The chemical problem on NapD, a chaperone from Desulfuromonadia, was how to cover a stretch of β-strands where valines and glycines lie close to histidines, a tyrosine and acidic side chains. A binder has to bury the nonpolar parts without stranding the polar ones away from water.

The target sequence: MPVSGVVITCVDGCAQDVAQRIAAFDGVEVHGVLPDGQIVAVLEADTVDGEVQMFAGFHEVEGVVAVRLAYHHFDDTEQLPS

The starting 89-residue minibinder: SKKEILGNFEKRAQAVIYAAKQYLKFPGEEKYKYLAIAHAGLFYKKNAKYLSKKQKKIILKFIKGKGKDFELLVKVFEDAIEDAKKLLN

The predicted pose of the binder on its target:
């Protein structure tokens, strides 16, 4: 089961709303908003494809500018899709 | 299965340890502090029943944003991994 940590950049003033919407994803934990307005979230999914779909889902949340991978752990049998 | 539970337990715990160690190395990088706390929250949600009462108290303090000793956080998670290996192997 892959585990990832991400840093999310938001439109100014949107960070709290974005944090709530990101926290609503299954398998996601959000601690809160950083002093600079970025969001740190951690997620896990059953498969790498599931994590890729979550990343795509995060980008679709209104107010999200960027989602950047800060930590990732794969099992030996897991591969990132091309 | 016990093997799958232990694997996920260790993977989640290692994420906390990684982030906490990065914060200890680079304390100006606030993202690592928040990453450690967020990973600890996910870990606790999934694995609290495998923790001792003392381990729960320490980890919950960090999840609530009140923990200051990130060396202690690393040690608690390292000990939790060793305890889980004994319980689930």
């Amino acid at each position: 089961m892959p585990v990832s940590g991400v840093v999310i950049t938001c439109v100014d003033g949107c960070a709290q709303d974005v944090a709530q919407r990101i926290a609503a994803f299954d398998g996601v934990e959000v601690h809160g908003v950083l002093p600079d307005g970025q969001i740190v979230a951690v997620l896990e999914a059953d498969t790498v494809d599931g994590e890729v779909q979550m990343f795509a889902g995060f980008h679709e949340v209104e107010g999200v500018v960027a989602v950047r991978l800060a930590y990732h752990h794969f099992d030996d049998t897991e591969q990132l899709p091309s | 299965s016990k093997k799958e539970i232990l694997g996920n337990f260790e993977k989640r715990a290692q994420a906390v340890i990684y982030a906490a160690k990065q914060y200890l190395k680079f304390p100006g990088e606030e993202k690592y502090k928040y990453l450690a706390i967020a990973h600890a929250g996910l870990f606790y949600k999934k694995n609290a029943k495998y923790l001792s009462k003392k381990q729960k108290k320490i980890i919950l303090k960090f999840i609530k944003g009140k923990g200051k000793d990130f060396e202690l956080l690393v040690k608690v998670f390292e000990d939790a991994i060793e305890d889980a290996k004994k319980l689930l192997n």

All structures here were computed, and every binding outcome is a prediction from a modelled interface, not a measurement.

In the starting model, the binder's helix 1 met target M1, E44, Y71, H73 and D75, while helix 2 lay across the strands around target G5, V40 and V42. A script chose the mutations, and each candidate was compared with the parent sequence, meaning the best design so far.

With R12E, in helix 1, predicted affinity fell below that of the parent sequence. Binder R12 had rested against target E44 and formed a salt bridge with it. Glutamate would replace that attraction with repulsion, a plausible cause, although the candidate could not be placed reliably on the target.

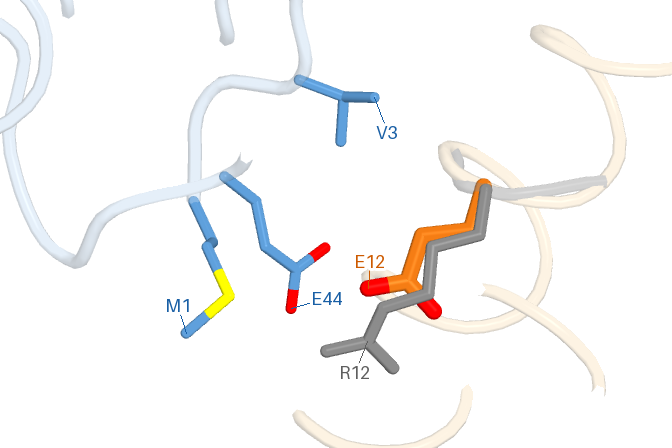
R12E laid onto the earlier pose near target M1, V3 and E44, with the old side chain gray, the new one orange and target residues blue. Here and below, any dashes link polar atoms that lie close in one sampled model; the text follows the consensus of the predictions, so the two can differ.

Incorporating A15V and K45R was predicted to reduce affinity. Binder A15 had touched target Y71, and K45, in helix 2, had paired with target E29. Valine may have crowded the tyrosine, or arginine may have fitted the salt bridge less well, but no dependable pose emerged and neither mutation was tested alone.

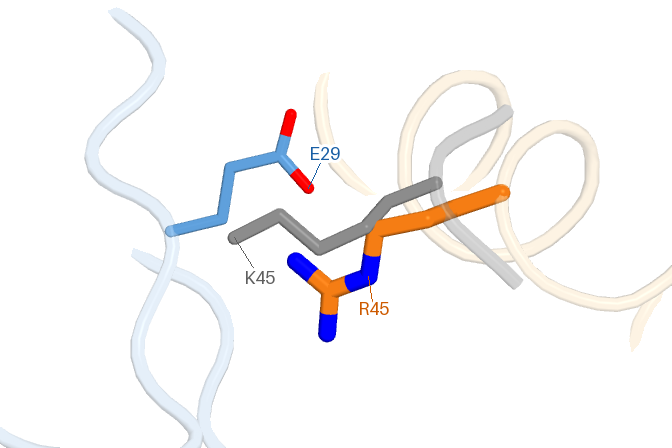
K45R beside target E29.

Next to the parent sequence, the R12H candidate was predicted to bind worse. Its placement was uncertain, but histidine is shorter than arginine and mostly neutral, so it probably could not sustain the bridge to target E44.

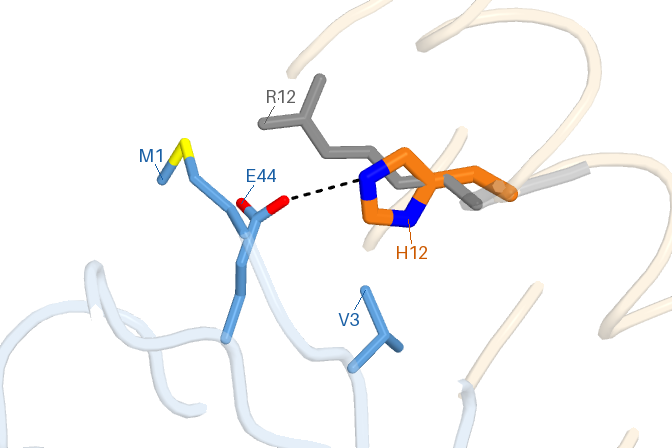
R12H near target M1, V3 and E44.

The R12N form was expected to grip less tightly, and it too lacked a settled pose. Acidic, aromatic and neutral polar replacements had now all lost ground, suggesting that arginine's reach and positive charge mattered near target E44.

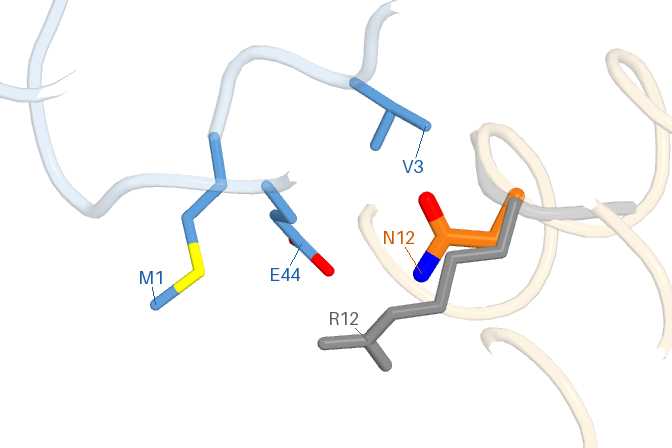
R12N near target M1, V3 and E44.

For L35A, in helix 2, the computed verdict was impaired binding. Binder L35 had covered target G5 and V40. Glycine leaves room on a strand for a partner's side chain, and alanine was probably too short to fill it, though no reliable model showed this.

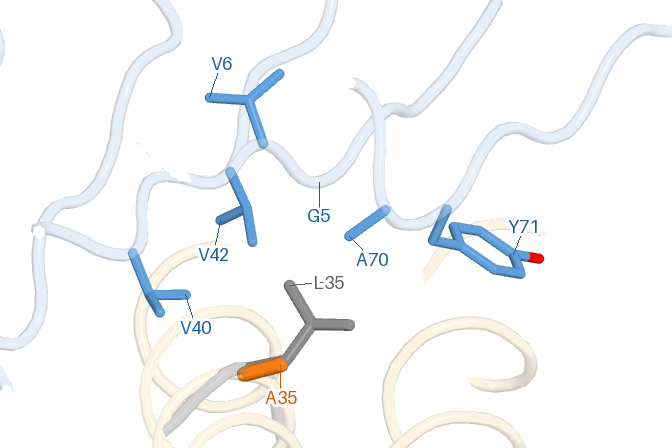
L35A laid onto the earlier pose, with target G5, V40, V42 and Y71.

Benchmarked against the parent sequence, I37R with L42E ranked lower for predicted binding. In helix 2, I37 had touched target H31, and L42 had lain against target E29, V42 and E44. A glutamate between two target acids looked unfavorable, but the pose was unresolved and I37R could have contributed.

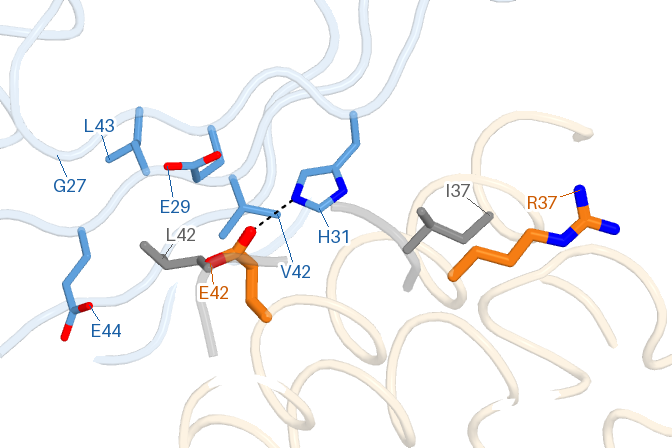
L42E and I37R with target E29, H31, V42 and E44.

With K11A, in helix 1, predicted affinity improved, and the mutation was carried forward. Binder K11 had hydrogen-bonded to the backbone of target M1, contacted M1 and H73, and formed a salt bridge with D75. Alanine only grazed target M1, V3 and H73, while binder R12 gained contact with M1. These contacts did not readily explain the gain.

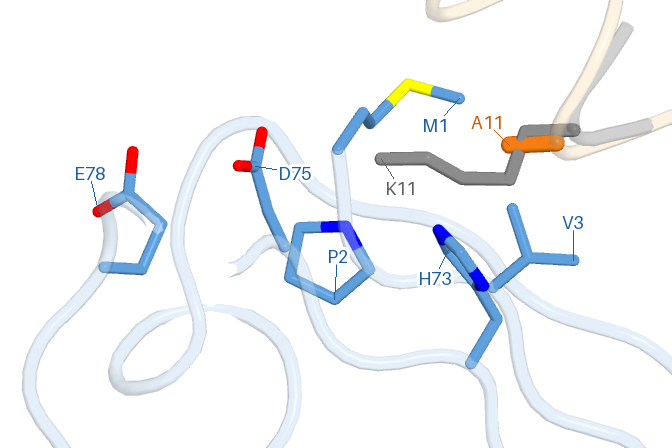
K11A with target M1, V3, H73 and D75.

Incorporating Y34V was predicted to reduce affinity sharply. Binder Y34, in helix 2, had spanned target H31, L34, P35 and V40. The candidate had no trustworthy pose, and a small branched side chain presumably could not replace the ring's broad coverage.

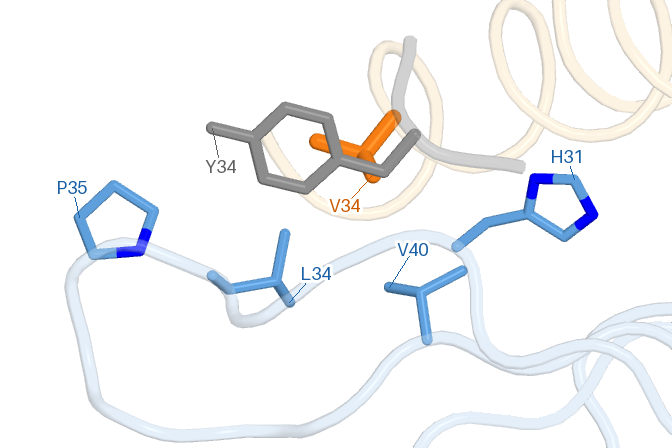
Y34V with target H31, L34, P35 and V40.

Next to the parent sequence, the candidate with E4R and H39F was predicted to bind far better, and both mutations were kept. In helix 2, H39 had touched only target V42, whereas F39 reached V3, S4, V42 and Y71. Binder Y34 also gained contact with target G32, and binder A38 and K45 settled against target E29. In helix 1, E4 had lacked a steady partner, and R4 merely brushed target E78. A nonpolar ring on a largely nonpolar surface seemed the likelier cause, though this candidate did not separate the two.

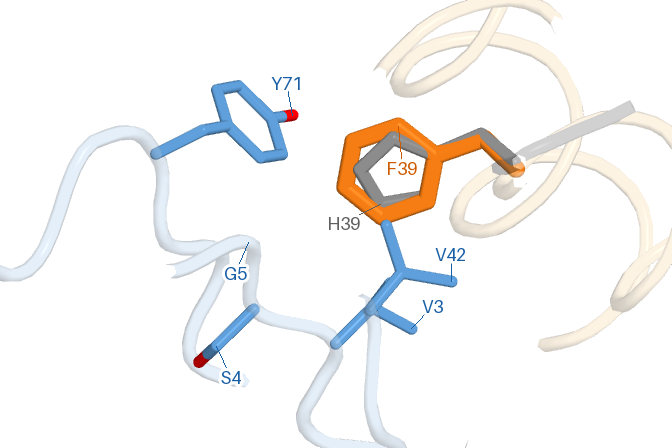
H39F with target V3, S4, G5, V42 and Y71.

The A15Q form was expected to grip far less tightly, and it found no convincing placement. Binder A15 had sat against target Y71, so glutamine probably demanded room that was not there. The earlier loss involving A15V was consistent with that reading.

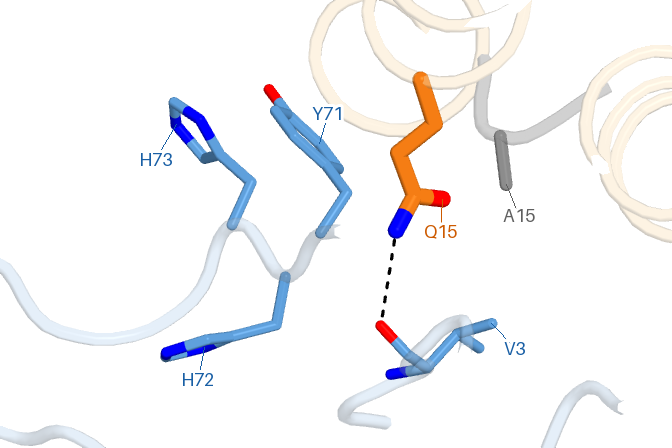
A15Q with target V3, Y71, H72 and H73.

For K31L, in helix 2, the computed verdict was improved binding, and it joined the parent sequence. Binder K31 had held a positive charge near target R68. Leucine made only light contact with target L34, V40 and R68, and binder A38 lost its contact with target E29, so relief of repulsion seemed a better explanation than added packing.

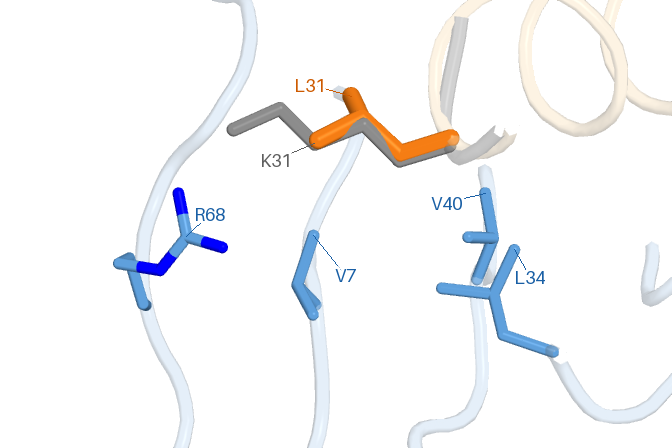
K31L with target V7, L34, V40 and R68.

Benchmarked against this newer parent sequence, Y34V ranked lower for predicted binding. The tyrosine had contacted target H31, G32, V33, L34 and V40, of which valine kept only G32 and V40. Binder E30 picked up target P35, apparently too little to make up for the uncovered loop.

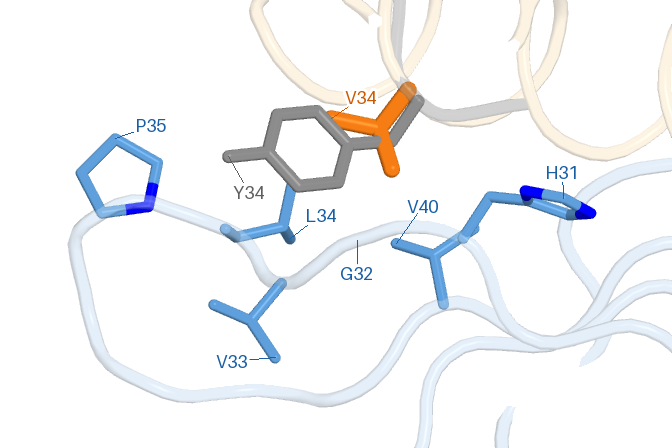
Y34V with target H31, G32, V33, L34, P35 and V40.

With Q14N and I37K, predicted affinity diminished. Shortening Q14 in helix 1 removed a faint contact with target Y71, and K37 only skimmed target H31, where isoleucine had packed. Binder Y34 also lost H31, although binder A38 gained it and binder L31 reached target V7. Poorer coverage of the histidine may have mattered, but neither mutation was isolated.

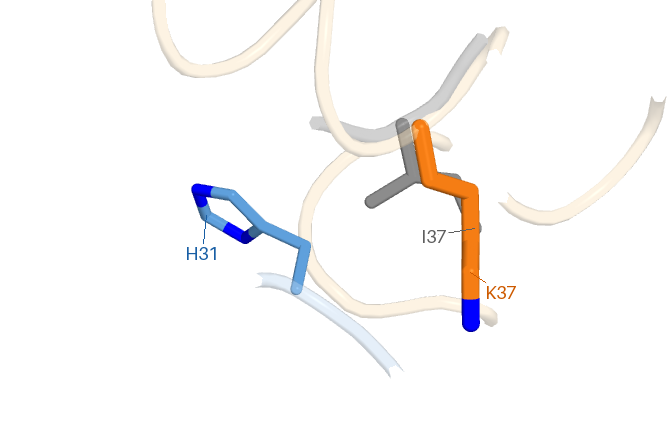
I37K beside target H31.

Incorporating L35T and F39M was predicted to reduce affinity greatly, and left no reliable pose. Binder L35 had covered target G5 and V40, and F39 had covered target V3, S4, V42 and Y71. A short polar residue and a flexible chain together probably undermined the nonpolar center of the interface.

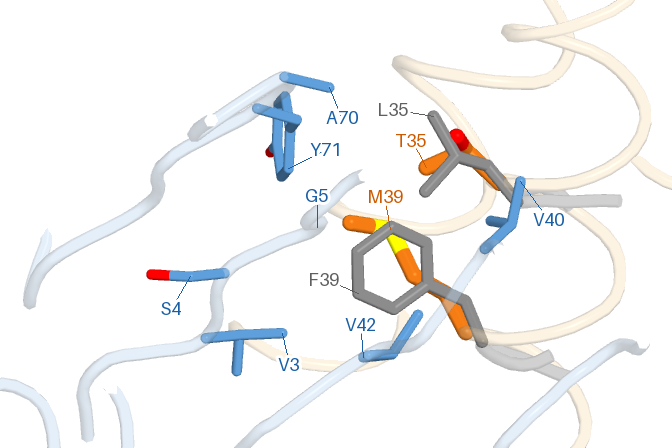
F39M and L35T with target V3, S4, G5, V40, V42 and Y71.

Next to the parent sequence, the F39L candidate was predicted to bind far worse. Leucine retained only target V42. Binder R12 shifted its packing from target M1 to E44, binder L31 gained target V7, and binder Y34 lost target G32. This single mutation suggested that hydrophobicity alone was insufficient and that the ring's size and flat shape mattered.

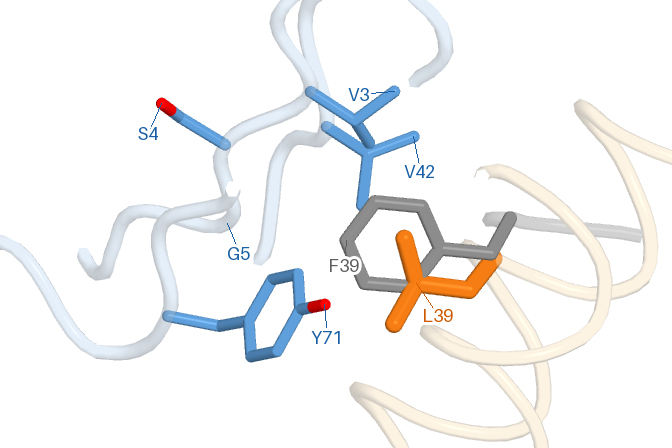
F39L with target V3, S4, G5, V42 and Y71.

The form carrying E30L and L35M, both in helix 2, was expected to grip more tightly, and it became the parent sequence. E30 had scarcely reached target L34, whereas L30 rested on target P35. M35 preserved the contacts with target G5 and V40. Binder A38 regained target E29 and binder L42 added target L43, while F39 lost target V3. New nonpolar contact with the proline or methionine's flexibility could each have helped.

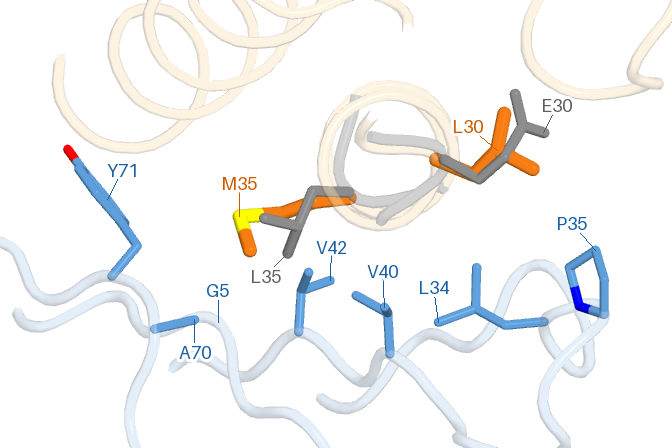
L35M and E30L with target G5, L34, P35 and V40.

Benchmarked against the parent sequence, I37V with F39L ranked lower for predicted binding. Binder V37 still met target H31, but position 39 went from touching target S4, G5, V42 and Y71 to touching V42 alone. Binder R12 gained packing against target E44. Given the earlier F39L result, the missing ring was the likelier cause.

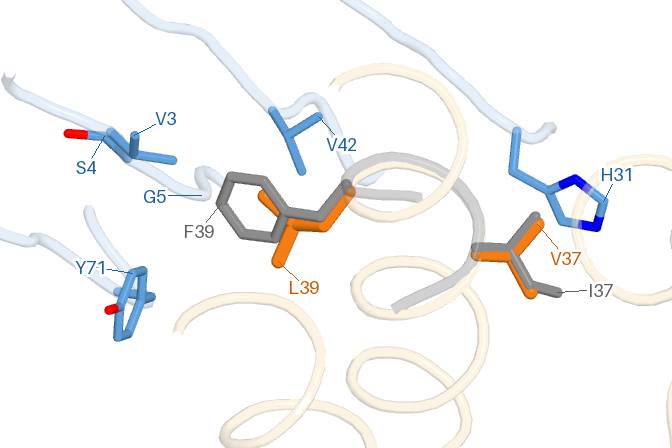
F39L and I37V with target S4, G5, H31, V42 and Y71.

The best design overall carried E4R, K11A, E30L, K31L, L35M and H39F. It was predicted to bind far better than the start, with a confidently modelled interface.

Its sequence: SKKRILGNFEARAQAVIYAAKQYLKFPGELLYKYMAIAFAGLFYKKNAKYLSKKQKKIILKFIKGKGKDFELLVKVFEDAIEDAKKLLN

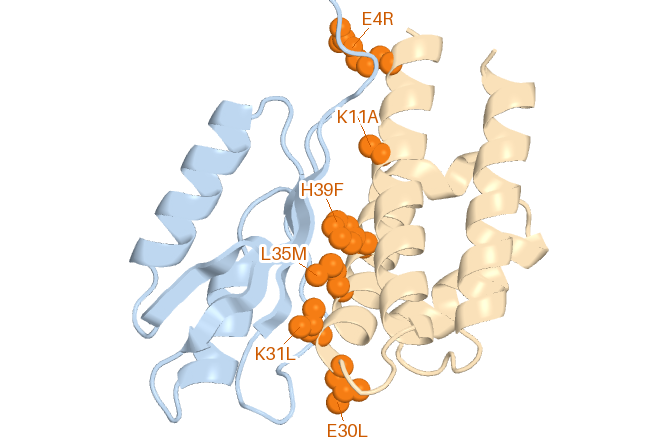
The final complex, with the target pale blue, the binder pale orange and side chains that differ from the start as orange spheres.

For this target, the predictions favored a largely nonpolar helix 2 built around two aromatic residues: F39 over target S4, G5, V42 and Y71, and Y34 against target V40 and the loop from H31 to L34. Around them, they favored a long nonpolar side chain at binder position 35 and leucine at 31. The best design also had L30 on target P35, I37 on target H31, L42 between the target's acids and K45 paired with target E29, although those positions were only tested in paired mutations. On helix 1, the predictions favored R12 opposite target E44 and alanine at 11 and 15. They disfavored losing either aromatic ring, shortening position 35, enlarging position 15, replacing R12, or placing like charges beside target E44 or R68.